The target was a cysteine rich repeat-containing protein from Pseudomonas pohangensis.

Target sequence: MKKFFCALLITALLPSVSQAGNPALCYSIKNQDQKNQCLAVTQNQKALCYSIKDSDMKNACLAQVGGEQSRCYSIKDREQKERCLAEY

Starting antibody Fv, with the heavy and light chains each numbered sequentially: VH: EVQLVESGPALVKPTQTLTLTCSFSGFSLSSWFTVVSWIRQPPGKALEWLALILTLFGGGYITYSSSLKTRLTISKDTSKSQVVLTMTNMDPVDTATYYCARAGNPNSGEASAFALWGRGTLVTVSS VL: QPVLTQPPSASGTPGQRVTISCSGSSSNIGKHDVSWYQQVPGTAPKLLIYGNSNRASGVPDRFSGSKSATSASLAISGLQSEDEADYYCAALDTSLSISFVFGGGTKLTVL

Here is the predicted structure of the unmutated complex.
């Protein structure tokens, strides 16, 4: 919903406690796609979703972080698609 | 709206294993990105964090209180929208009210804090 | 010993400003956001402050939070009798594995 967070991306800023969410948990995740999902969500940075390689995970990330409800329809796993759409 | 409800036994004998369930109610779906913790509070004492599960699409992350790690297991049951805590080898000092709590929505400022708490469930450990 | 140190009690009279301190370290408050919780006896804790200084929904503006270095402070201005409760600070701690830590709690009495 809040696309303005993504539009106000200032990547030159150091990771700090002033950002939305708390990315500290994310840095302990070893799987890179899951780490990028976690960072995208906690830092409210849609650009990180595009680094995700798994297509269902990327679409879920873009739906949630980017407010792109249409991405839910591209999720192949039926249960996860329905959970994605229910948020809207 | 989403509500958290703790369930489990009110009475447990020493050495037994405690299993507690945190259920989401109200039929509102939470995002697949969720952070749920278990916190306990012995009668008249301070809050003590036990365990945390971060749920992601296709996985997650789990961490435990270092002093209790060998006795704790946290898991999720996605088919039931539940988070489960298991604590082994219960002792009378483990008598406490056990809470589950959820962090705020992940794309809001409340994501770093526990915005939603269950009512708690008292577990007494006694012969 | 709790990882975050709070005074065990605080008191004030109606209308006063009271502060509750929370002392931590570089691995918790120094790196991570502080949250504050109010617990009225017999009830579950309620989020008051998140992100060091932001009030949760429905929290009166007489509650405020701040953080400097490895310490945090909760201030209550215009103290009221309903503010009598236990108050807890909390933060992530990354000194070893990631954990979440609470302060020992402060019992606030309104005289």

All structures and binding effects described here were inferred by computation, not observed in experiments.

The first variant combined heavy L56→Q with heavy G59→L and was predicted to be severely damaging relative to the starting design. Both positions lie in CDR-H2, where L56 had packed against target Q34, Q37 and C38 and G59 had grazed target Q34. The variant could not be placed reliably on the target. Losing a nonpolar contact was a plausible cause, although the two substitutions were not separated.

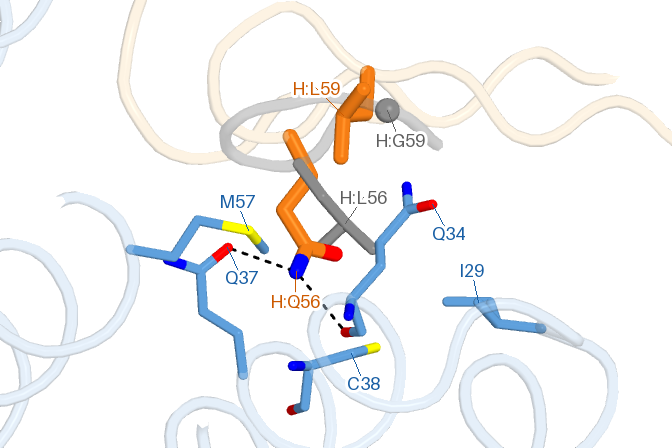
Heavy L56→Q and G59→L near target Q34, Q37 and C38, with old side chains gray, new ones orange and target residues blue. Dashes in these pictures mark polar contacts in a single prediction; the text goes by what most predictions agree on, which may be fewer bonds.

Heavy S30→G together with light D33→F scored above the starting design. Neither original residue had held a steady contact, whereas the CDR-H1 glycine brushed target R83 and E87 and the CDR-L1 phenylalanine brushed target G21 and N22. Heavy S112 now rested on target G21 and formed a backbone hydrogen bond to N22, against which light L92 also packed. The benefit may have come from this closer fit around the target loop. Both substitutions were carried forward in the running best.

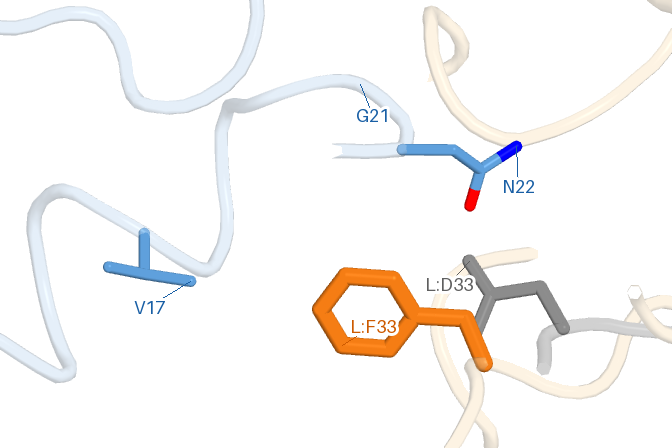
Light D33→F beside target V17, G21 and N22.

The pairing of heavy S28→D and light L92→S was predicted to diminish binding. The CDR-H1 aspartate gained a salt bridge to target R83, while the CDR-L3 serine exchanged packing on target N22 and L25 for a hydrogen bond to N22. Heavy L56 also lost target Q37 and C38. Polar groups must shed water to pair, and the new bonds apparently did not repay the lost packing.

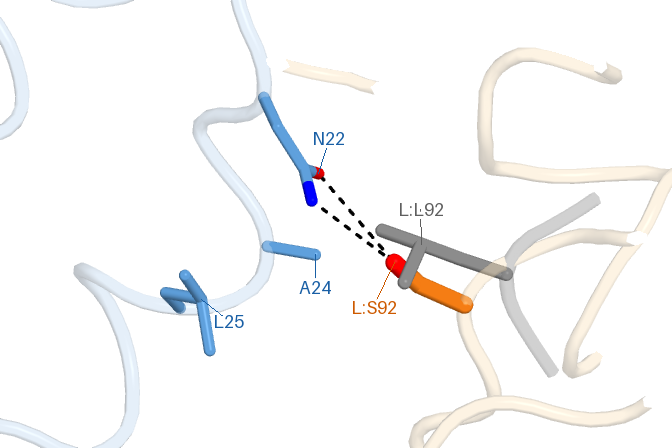
Light L92→S with target N22, A24 and L25.

A variant carrying heavy L56→S and light F33→N scored far below the running best. It yielded no dependable bound arrangement, so its contacts could not be read. Serine is too short and polar to reproduce leucine's packing on target Q34, Q37 and C38, which probably mattered more than the faint contact of light F33 with target G21 and N22.

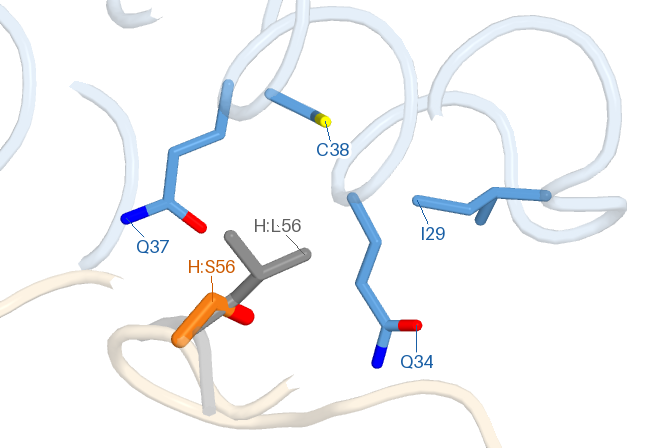
Heavy L56→S among target I29, Q34, Q37 and C38.

Heavy F57→M with light F33→K was predicted to be strongly deleterious. In CDR-H2, F57 had lain against target D56, M57, A60 and Q80 and made a backbone hydrogen bond to Q37; methionine kept only A60 and Q80. The lysine merely skimmed target S18, A20 and G21, and heavy S112 lost its hydrogen bond to target N22. Flexible chains seemed poor replacements for the two rigid rings.

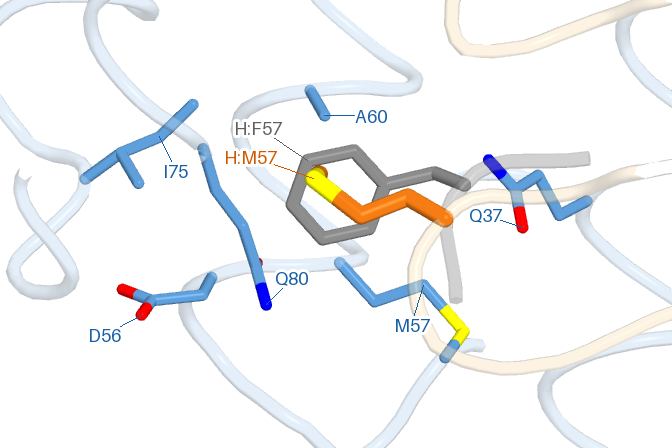
Heavy F57→M with target Q37, D56, M57, A60 and Q80.

Introducing heavy F33→M and heavy G109→Y was predicted to be deleterious. In CDR-H1, methionine retained the ring's contacts with target C38, V41 and T42. In CDR-H3, where glycine had only grazed target Q19, tyrosine packed on Q19 and A20 and gained hydrogen bonds with the target backbone at S18 and A20. However, heavy S112 lost its hold on target G21 and N22, and light L92 left target L25, so the new contacts may have displaced more useful ones.

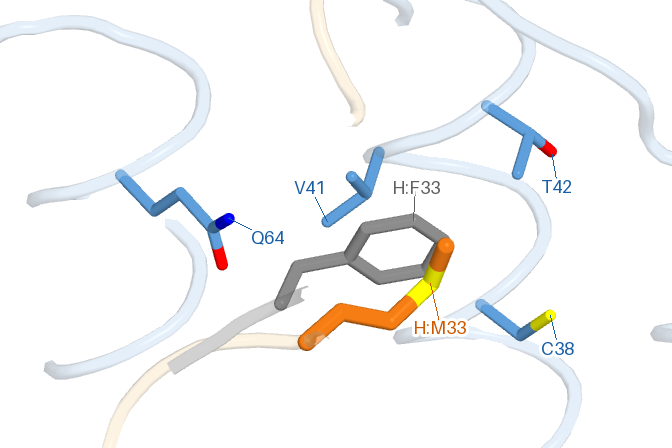
Heavy F33→M beside target C38, V41 and T42.

With heavy G60→L and light H32→F, the design scored below the running best. The CDR-L1 phenylalanine turned a glancing contact with target A24 into packing, but the CDR-H2 leucine found no steady partner where glycine had brushed target Q34. Heavy L56 traded target Q37 and C38 for I29, suggesting that replacing the flexible glycine had disturbed its loop.

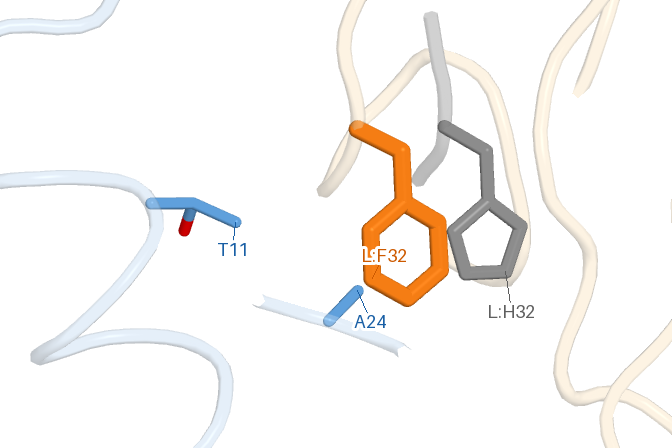
Light H32→F with target T11 and A24.

The combination of heavy S112→N and light L92→F was predicted to be neutral, and the running best was retained. Phenylalanine preserved leucine's contacts with target N22 and L25 and added A24. The CDR-H3 asparagine packed on target N22 but gave up serine's backbone hydrogen bond there and its contact with G21. Heavy G109 meanwhile gained a backbone hydrogen bond with target A20, and gains and losses appeared to cancel.

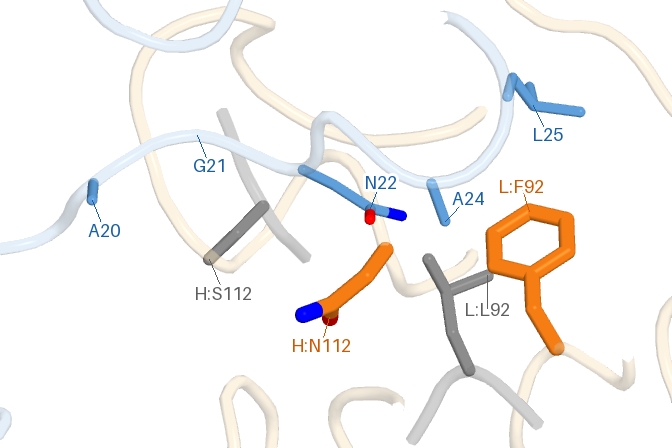
Light L92→F and heavy S112→N around target G21, N22, A24 and L25.

Heavy G30→Y plus light L92→R was predicted to diminish binding sharply. Tyrosine lost even glycine's slight contact with target R83 and E87. Arginine lay against target A24 instead of N22 and L25, and the hydrogen bond from heavy S112 to target N22 disappeared. Taken with the serine and phenylalanine variants, this suggested that light position 92 needed a nonpolar side chain able to cover target L25.

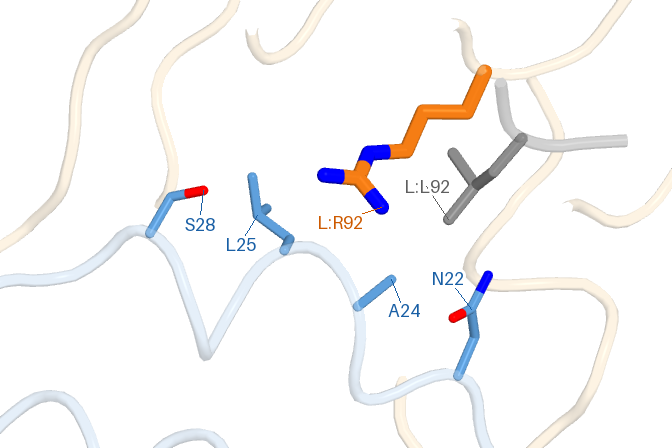
Light L92→R near target N22, A24, L25 and S28.

Substituting heavy L56→H and heavy P106→Q gave a variant that scored far below the running best. The leucine had packed on target Q34, Q37 and C38, and the CDR-H3 proline on target V41; without them, no reliable complex emerged. Glutamine, serine and histidine at heavy position 56 had all accompanied this result, pointing to a need for nonpolar bulk, though none was tested alone.

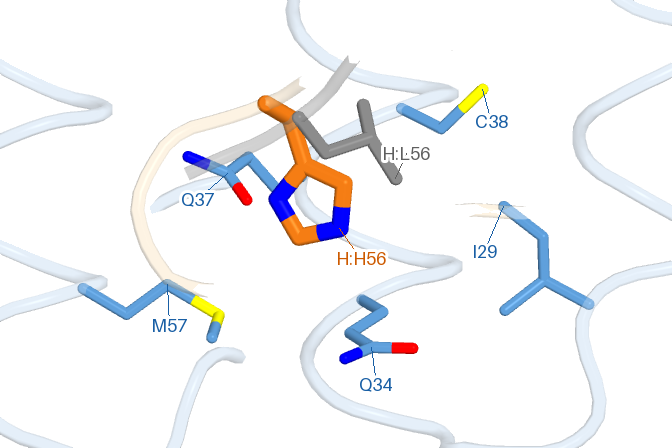
Heavy L56→H among target I29, Q34, Q37 and C38.

Heavy L52→V and heavy N107→V were together predicted to be highly damaging. Valine is a carbon shorter than leucine, and at position 52 in CDR-H2 it no longer reached target L25. At position 107 in CDR-H3, it only skimmed target N44 and Q64, where asparagine had hydrogen-bonded to the Q64 backbone. Heavy V35 also lost target L25, so uncovering that leucine probably contributed.

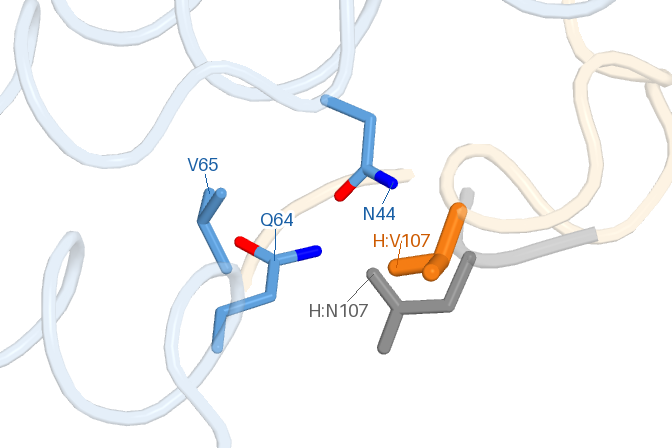
Heavy N107→V beside target N44, Q64 and V65.

The variant bearing heavy V35→L and heavy A111→R scored far below the running best. The CDR-H1 leucine still packed on target L25. In CDR-H3, alanine had lightly touched target A20 and G21, whereas arginine grazed V41, T42 and N44. Heavy F33 lost target C38, but other packing was gained. Crowding by the larger side chains was possible, yet the contacts did not explain so large a drop.

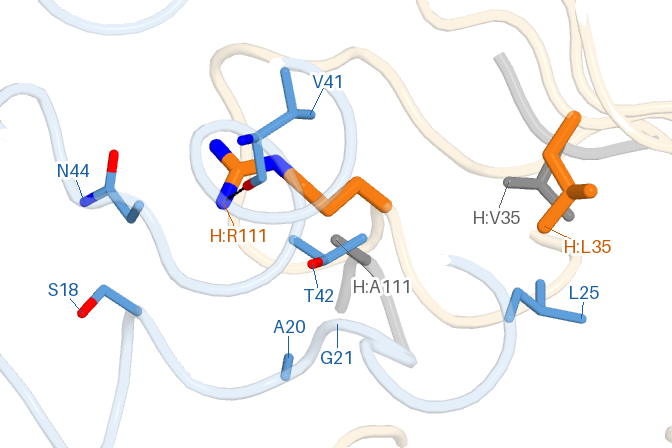
Heavy A111→R and V35→L with target A20, G21, L25, V41, T42 and N44.

For heavy F57→K with heavy G58→S, the predicted effect was strongly deleterious. These CDR-H2 neighbours had made backbone hydrogen bonds to target Q37 and Q34, respectively, and the ring had covered target D56, M57, A60 and Q80. The variant's placement was too uncertain to interpret. Lysine lacks a flat nonpolar face and serine permits fewer backbone shapes than glycine, so either could have unseated the loop.

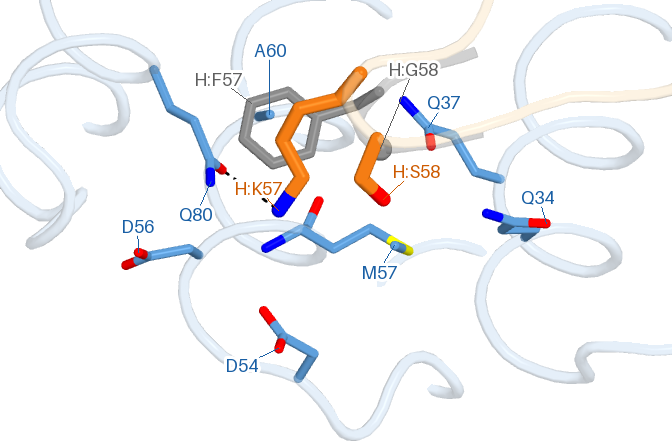
Heavy F57→K and G58→S near target Q34, Q37, D56, M57, A60 and Q80.

Heavy V36→D combined with heavy G59→L was predicted to boost binding, and this variant became the running best. Leucine packed on target Q34, which glycine had only brushed, while position 36 in CDR-H1 had no steady target contact before or after. The binder shifted on the target: heavy W32 gained target V41, Q64 and E87 and left C84, heavy F33 left target C38, and heavy V35 left target L25. The benefit could not be assigned to either substitution alone. Since heavy G59→L was accommodated here, heavy L56→Q became the likelier cause of the first variant's decline.

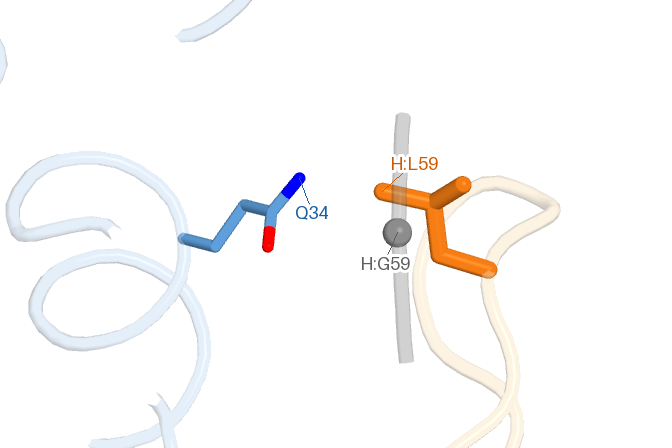
Heavy G59→L beside target Q34.

Made on that background, heavy P106→S with light H32→Y was predicted to diminish binding greatly. Proline's marginal contact with target Q19 gave way to an equally marginal one between serine and target V41. Tyrosine packed on target A24, which histidine had only grazed, but heavy S112 lost its backbone hydrogen bond to target N22. Proline may have helped hold CDR-H3 in shape, or the larger ring may have disturbed the fit nearby.

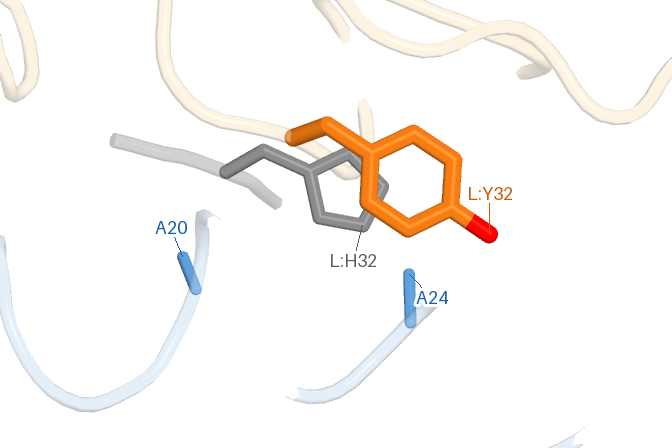
Light H32→Y with target A20 and A24.

The best design overall carried heavy S30→G, V36→D and G59→L together with light D33→F. It scored far above the starting design, and its interface was predicted with confidence.

Final sequence: VH: EVQLVESGPALVKPTQTLTLTCSFSGFSLGSWFTVDSWIRQPPGKALEWLALILTLFGLGYITYSSSLKTRLTISKDTSKSQVVLTMTNMDPVDTATYYCARAGNPNSGEASAFALWGRGTLVTVSS VL: QPVLTQPPSASGTPGQRVTISCSGSSSNIGKHFVSWYQQVPGTAPKLLIYGNSNRASGVPDRFSGSKSATSASLAISGLQSEDEADYYCAALDTSLSISFVFGGGTKLTVL

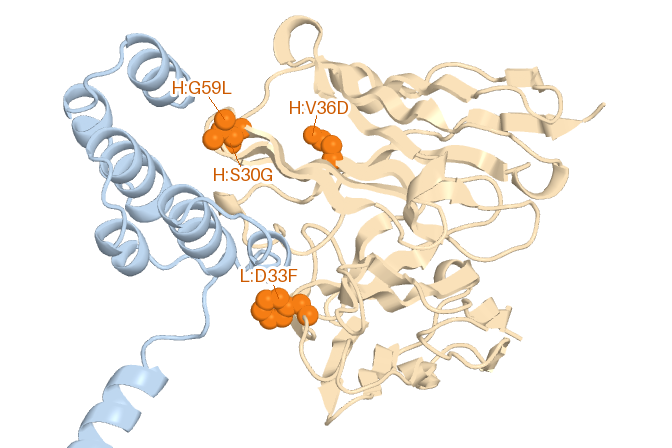
The whole final complex, with the target pale blue, the binder pale orange and the side chains that differ from the start as orange spheres.

The predictions favored a binder that covered the target's helices with aromatic and aliphatic side chains. In the final model, heavy W32 and F33 shared target V41, heavy F57 lay on target Q37, A60, C61 and Q64, and heavy Y61 met target I29. Leucines at heavy positions 56 and 59 covered the helix from target Q34 to V41, while heavy L52 and L54 and light L92 and I98 surrounded target L25. Phenylalanine appeared to be tolerated at light position 92.

Polar recognition relied largely on the backbone, often at small residues: heavy G30, S31 and W32 hydrogen-bonded to target E87, and heavy S112 to target A20 and N22.

Although substitutions always came in pairs, the predictions argued against polar residues at heavy position 56 or light position 92, against removing the ring of heavy F57 or P106, and against shortening heavy L52. An added salt bridge, hydrogen bond or aromatic contact brought no predicted advantage in variants that gave up the helix packing of heavy L56 or the backbone hydrogen bond to target N22.